Student: The target is S-adenosylmethionine decarboxylase from a Paracoccaceae bacterium, possibly just one domain of it: MHSHILLKATLDASNPLLTNTVFGSSFLIEWIRMNGMNIIGKPVMHKFETQKDCVNKPGGISGIALLCESHVSIHTYPEIQTIYADMFSCKILDKEKNLSFIKRYEPKSMDFDLIFRN

The starting binder is a nanobody: DVQLVESGGGLVNPGGSLRLSCAASGRTSSDDVKGWFRQAPGKEREFVVAINWEDIVFDAVSLEGRFTISRDNAKNTVYLQINSLRPEDTAVYYCASLTRAETSLLWKPKYYDYWGQGTLVTVSS

Folding the sequences together gives this model.
């Protein structure tokens, strides 16, 4: 059985998670570690600086991290102050523990789903 | 308790450079975050840059890479190198320490446990 967390959240416009790859990388690492998991290597991060990168993400970031049998990702959209993130895990994840972690980023709104996949 | 003492502020011409120092003493921790903030007249304290125990640097994107943090663990000191100084960089610069480092909080002044008294940087024409 695998767990999948699906997250959409809006943040304060000044929150550096929206635009800064170092904050994004640390978000992924810390989210993994709070669930008792270990990352393989480093997160792969990209900053979208120009219109040539992607149509809808100027200034945003994307990142993904690998675990043994899992992944964690983030995509941000600064113009609408929104992040999309997911965690796919071979472990049974704790909903309240993961909600508490996300709430430390003080989201203005949040859609959080935990799905078990057979 | 931790004590933080900033130094290196002063009057500089536009385009110049300064190096600020922050000496830490007292009950220090190897897993703290050290940060630099600044406060211009009539403004709130603003995040500049921070460094964690793994030497990972977190900076404010709006500063265009002109601000560089480093540290010397043997001297228990962090430094802020400021290059290409502009009049809008005029502010009191504060060193701060966050004992339980979480990236979600390190850009907000209210979560830092200890603060120095500040050092004034004035950029004039």
């Amino acid at each position: 059985m695998h767990s999948h967390i699906l997250l959409k959240a809006t943040l304060d416009a000044s929150n550096p998670l929206l635009t800064n790859t170092v904050f994004g990388s640390s978000f992924l690492i810390e989210w993994i570690r709070m669930n008792g998991m270990n990352i393989i290597g480093k997160p792969v991060m990209h900053k979208f600086e120009t219109q040539k990168d992607c149509v809808n993400k100027p200034g945003g970031i994307s990142g993904i991290a690998l675990l043994c049998e899992s992944h964690v990702s983030i995509h941000t959209y600064p113009e609408i102050q929104t992040i999309y993130a997911d965690m796919f895990s071979c472990k049974i994840l704790d909903k309240e523990k993961n909600l508490s972690f996300i709430k430390r980023y003080e989201p203005k709104s949040m859609d959080f789903d935990l799905i078990f996949r057979n | 308790d931790v004590q933080l003492v900033e130094s290196g502020g002063g009057l500089v011409n536009p385009g110049g450079s300064l190096r600020l120092s922050c000496a830490a003493s007292g009950r220090t921790s190897s897993d703290d975050v050290k940060g630099w903030f600044r406060q211009a007249p009539g403004k709130e304290r603003e995040f500049v840059v921070a460094i964690n125990w793994e030497d990972i640097v977190f900076d404010a994107v709006s500063l265009e890479g002109r601000f560089t943090i480093s540290r010397d663990n043997a001297k228990n000191t962090v430094y802020l190198q400021i290059n290409s100084l502009r009049p809008e960089d005029t502010a009191v610069y504060y060193c701060a320490s966050l004992t339980r480092a979480e990236t979600s909080l390190l850009w907000k002044p209210k979560y830092y446990d200890y603060w120095g008294q500040g050092t004034l940087v004035t950029v004039s024409s």

How does it sit on the target?

Tutor: Every structure and binding outcome here is computed, with nothing measured. Numbering runs sequentially along each chain, not by an antibody scheme.

The binder's F47, F58, L106 and W107 gather around target F23, on a helix, and the backbone of binder D59 hydrogen-bonds to target N20. From CDR3, T103 hydrogen-bonds to target E30, E102 and S104 meet target R104 and Y105 respectively, and K108 and Y111 reach target E106.

Student: Binder S104 rests against target Y105. Is S104F likely to hurt the interaction?

Tutor: No, predicted binding stays about the same. The ring touches target R104 and Y105, but binder E102 and L106 lose packing, which may cancel any benefit. The parent sequence, our best so far, changes only for a gain, so serine stays.

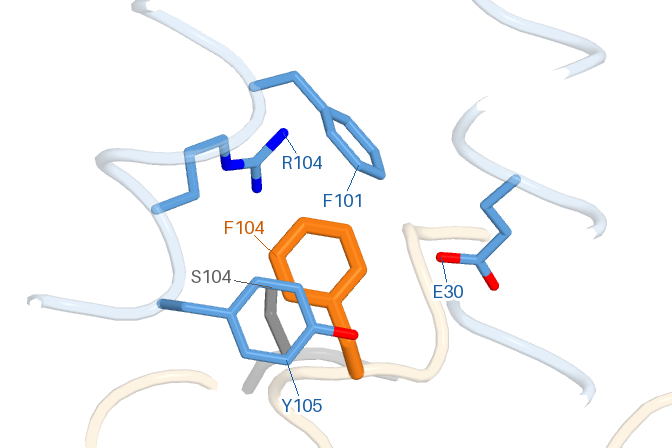
S104F, with the old side chain in gray, the new in orange, and target E30, F101, R104 and Y105 in blue. Dashes in these pictures mark polar contacts in a single prediction; the text follows the consensus of the predictions, so the two can differ.

Student: Binder L106 lies against target F23. Where does the L106M mutant land relative to the parent sequence?

Tutor: On par, as modelled. Methionine also meets F23, so either hydrophobic chain seems to serve.

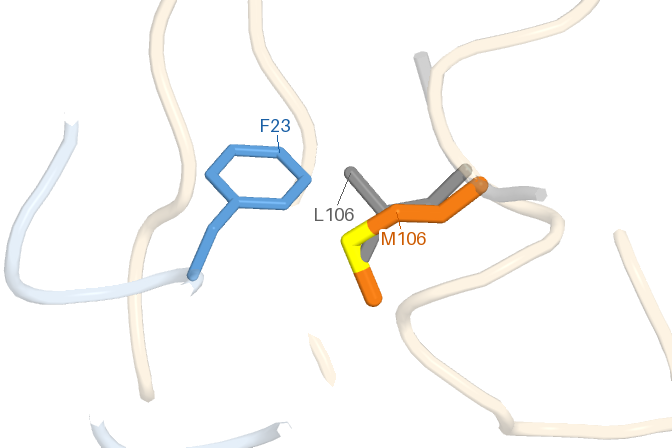
L106M beside target F23.

Student: F58, in CDR2, covers target V22, F23 and S26. Is F58T worth it?

Tutor: Probably not; binding is predicted to fall sharply. The mutant has no reliable placement, so its contacts are unknown. A small, branched threonine presumably cannot cover the helix as the ring does.

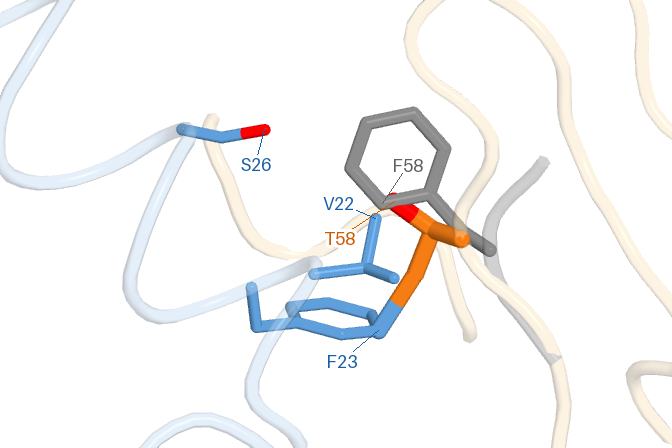
F58T with target V22, F23 and S26.

Student: Binder T103 hydrogen-bonds to target E30 through both backbone and side chain. Would T103R hurt?

Tutor: Yes, weaker binding is expected. Arginine only grazes E30, both bonds go, and binder E102, L106 and W107 lose some packing. An opposite charge apparently cannot replace threonine's short-range fit.

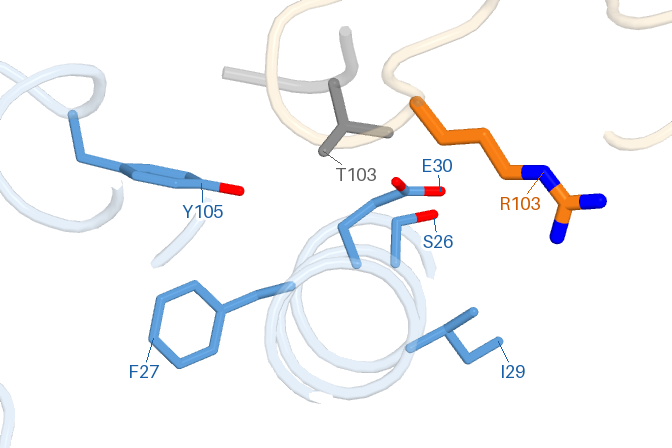
T103R among target S26, F27, I29, E30 and Y105.

Student: Back to binder F58, on target V22, F23 and S26. Where does F58H land?

Tutor: About level in the predictions. Histidine still covers V22 and F23 and hydrogen-bonds to S26. Binder E54 also gains a salt bridge to target R33, and binder T103 meets target F23. A flat ring seems sufficient, even a polar one.

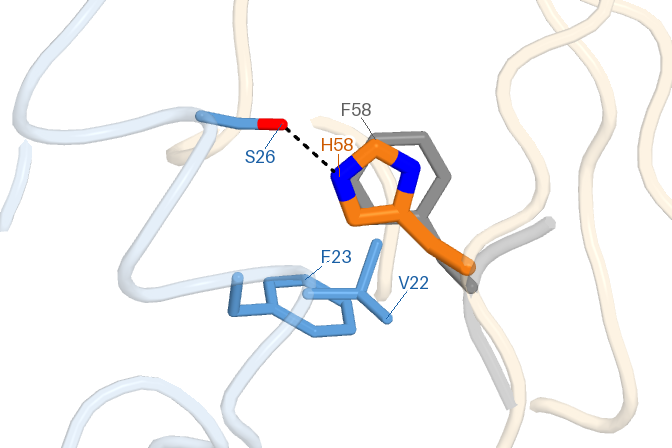
F58H against target V22, F23 and S26.

Student: L105, in CDR3, only brushes target R104. Is L105Y worth making?

Tutor: Probably, yes. A gain in binding is predicted, and the edit joins the parent sequence. Tyrosine settles against target R104, while binder T103 picks up target F23. An aromatic face suits arginine's flat, charged end, which may explain the gain.

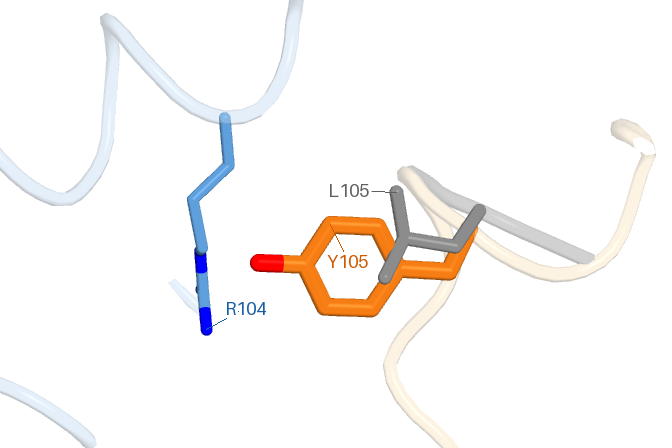
L105Y beside target R104.

Student: Is F58L likely to hurt, given that the binder's ring lies on target V22, F23 and S26?

Tutor: Yes, the predicted loss is large, and no dependable binding arrangement emerges. Since histidine is tolerated while leucine and threonine are not, ring shape probably matters more than hydrophobicity.

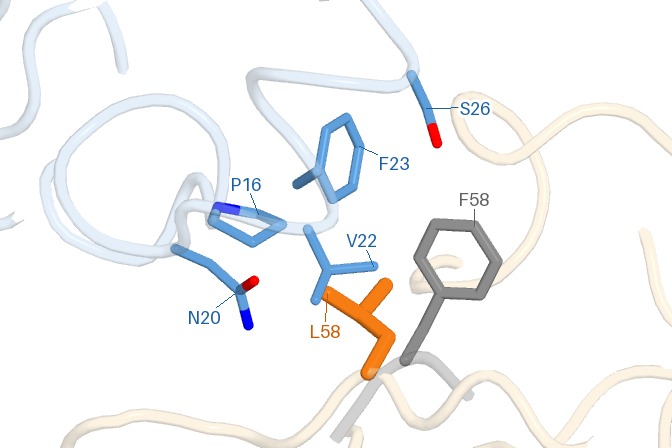
F58L with target P16, N20, V22, F23 and S26.

Student: W107, in CDR3, spans target S14, N15, P16 and F23. How does W107L compare with the parent sequence?

Tutor: It falls below it in predicted binding. Leucine retains only P16 and F23. Binder F47 also loses target F23, and binder D59 and V61 lose target N20. The broad indole may bridge loop and helix while seating the rest of the interface.

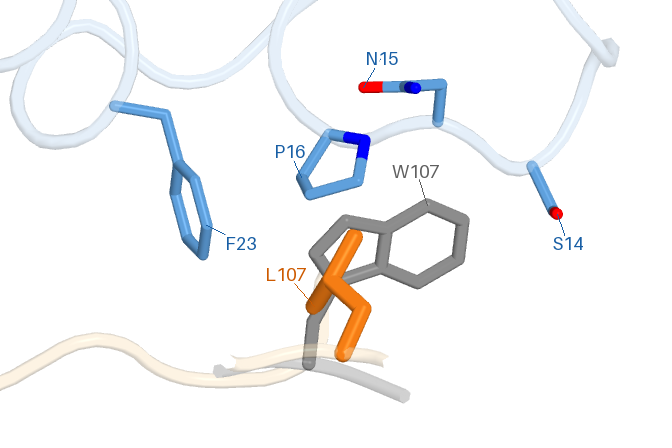
W107L near target S14, N15, P16 and F23.

Student: Binder T103 now touches target F23 and S26, besides bonding twice to E30. Is T103I worthwhile?

Tutor: Probably not; a steep drop in binding is predicted. Isoleucine touches all three and keeps the backbone bond, but the side-chain bond disappears. Elsewhere, binder V61 and K108 gain contacts while F58, L106 and W107 lose some. Together with T103R, this suggests that the hydroxyl's bond to the carboxylate matters.

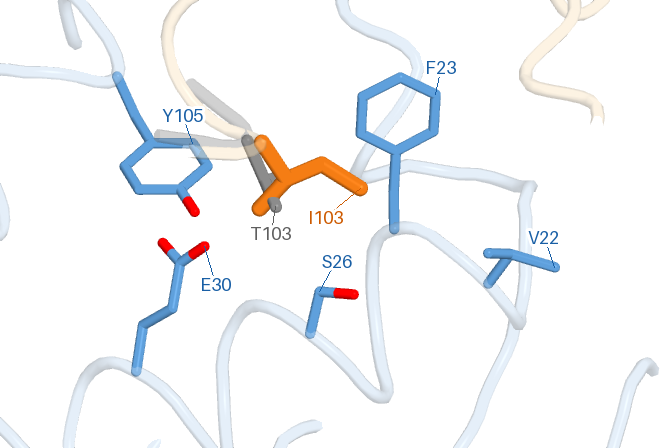
T103I among target V22, F23, S26, E30 and Y105.

Student: F58Y adds a hydroxyl to the binder's ring over target V22, F23 and S26. Does that hurt?

Tutor: No, computed binding is much the same. Tyrosine keeps all three contacts and hydrogen-bonds to S26. As with histidine, that bond brings no evident advantage, perhaps because it merely replaces one to water.

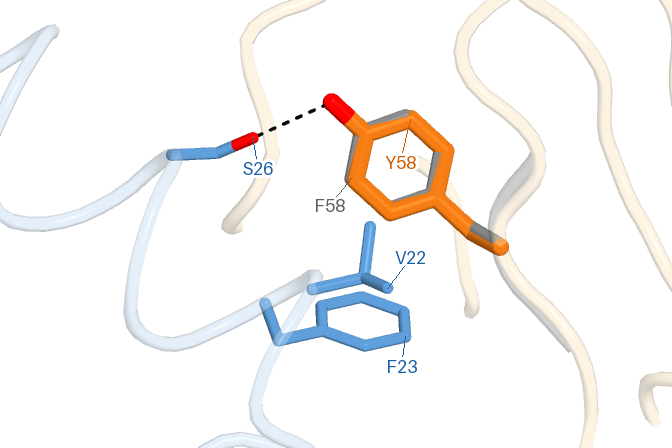
F58Y against target V22, F23 and S26.

Student: Binder S104 now sits against target R104 and Y105. Where does S104A land?

Tutor: Above the parent sequence in predicted binding, so it is carried forward. Alanine touches the same pair, so the contacts don't explain it. Shedding a poorly satisfied hydroxyl might help, with phenylalanine's bulk offsetting that benefit in the earlier mutant.

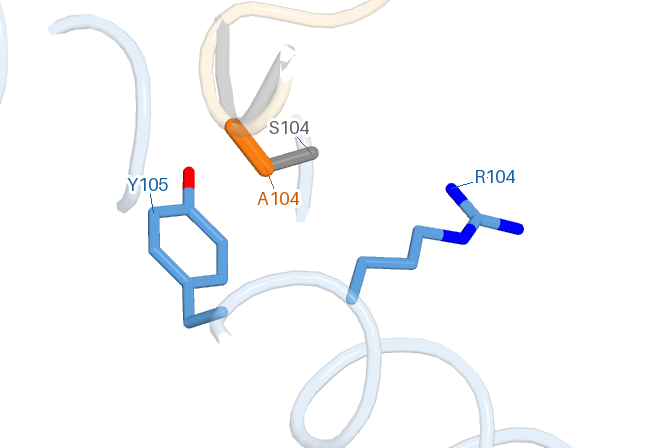
S104A beside target R104 and Y105.

Student: V57, in CDR2, hardly reaches target V22. Is V57I worth it?

Tutor: Not for binding; no real change is expected. Isoleucine also just skims V22, though binder V61 gains contact with target T19. The position seems too peripheral for one extra carbon to count.

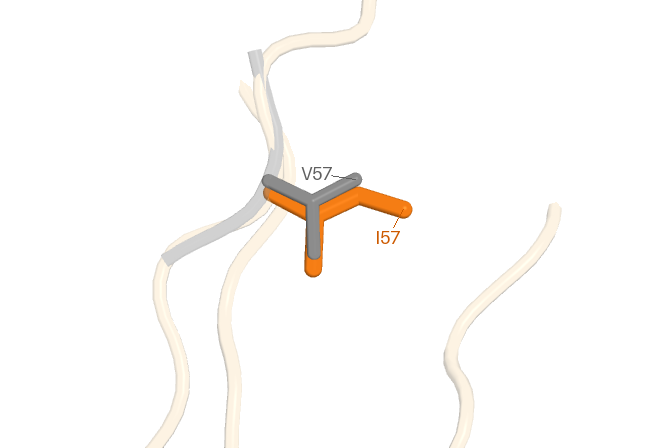
V57I, with no target residue close enough to draw.

Student: V33, in CDR1, has no consistent target contact. Could V33A hurt?

Tutor: Probably not; modelled binding holds about steady. Alanine makes no lasting contact either. Binder L106 loses its packing with target F23, which suggests that contact is dispensable.

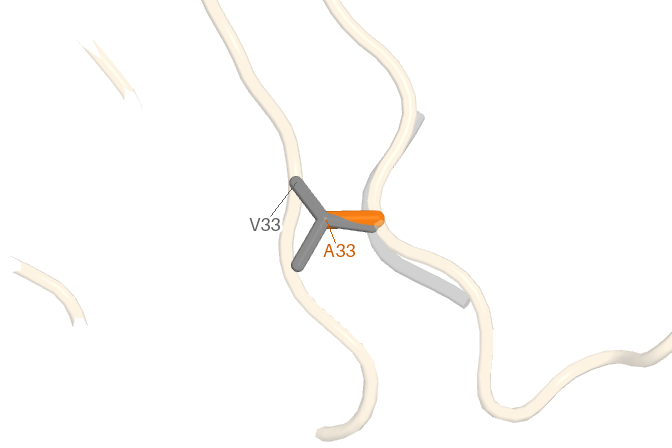
V33A, with no target residue near enough to show.

Student: Binder E102 leans on target R104 and forms a salt bridge with it. Where does E102P land?

Tutor: Above the parent sequence, by prediction, and it is kept. Proline stays against R104 without the salt bridge. Binder W107 gains target D12, while binder L106 loses target F23. Proline may stiffen CDR3 in a useful shape, and a salt bridge can be worth little if exposed to water.

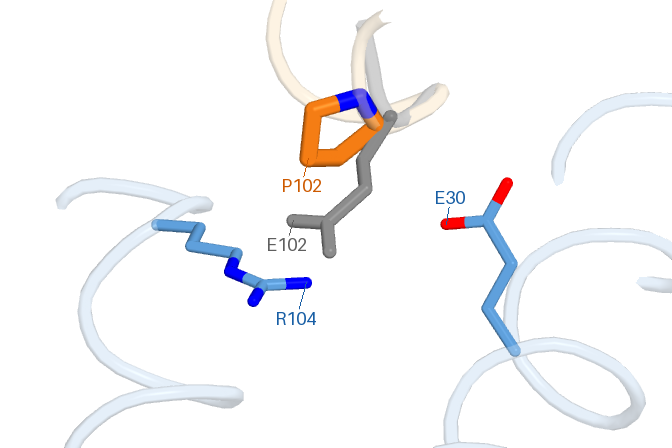
E102P with target E30 and R104.

Student: Next door in CDR3, A101 makes no steady contact with the target. Is A101G worth making?

Tutor: Not for binding, which is predicted to stay about level. Glycine has no regular partner either, so the methyl group appears to contribute little.

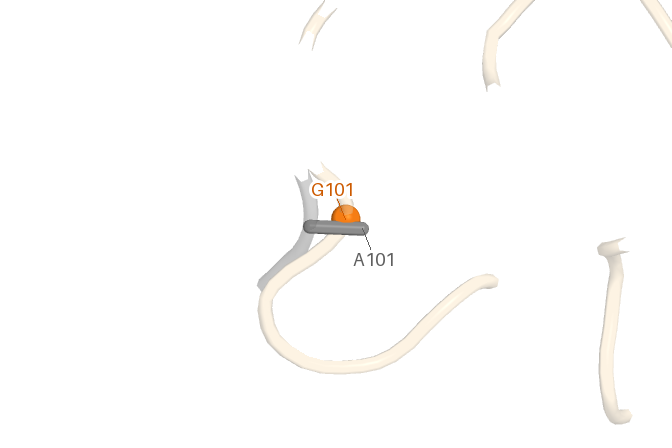
A101G, with no target residue within drawing range.

Student: Which design comes out best overall?

Tutor: The one carrying E102P+S104A+L105Y. It is predicted to bind far better than the start, with a confidently modelled interface: DVQLVESGGGLVNPGGSLRLSCAASGRTSSDDVKGWFRQAPGKEREFVVAINWEDIVFDAVSLEGRFTISRDNAKNTVYLQINSLRPEDTAVYYCASLTRAPTAYLWKPKYYDYWGQGTLVTVSS

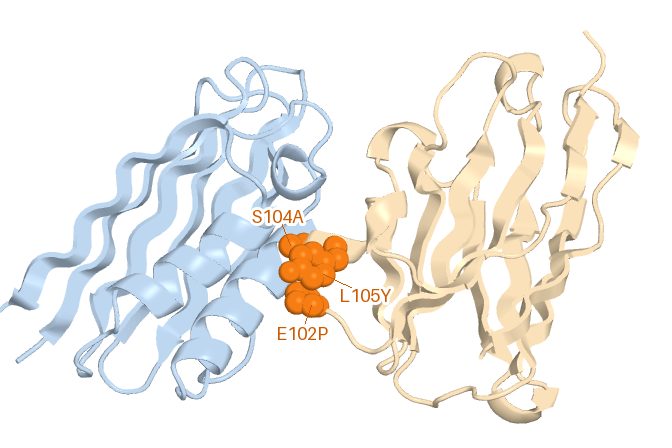
The final complex, with the target in pale blue, the binder in pale orange and the E102P+S104A+L105Y side chains as orange spheres.

Student: So what does this target want from a binder?

Tutor: The predictions favor three anchors on the binder. Position 58 needs a flat ring over target V22, F23 and S26, and phenylalanine, histidine or tyrosine will do. Threonine at 103 supplies two hydrogen bonds to target E30. Tryptophan at 107 reaches from target F23 across P16 to the adjoining loop.

Around target R104, they favor the binder's proline at 102, alanine at 104 and tyrosine at 105, apparently rewarding shape and packing over charge pairing. Binder K108, K110 and Y111 make polar contacts with target E106, though no edit tests their importance.

They argue against leucine or threonine at binder position 58, arginine or isoleucine at 103, and shrinking 107 to leucine.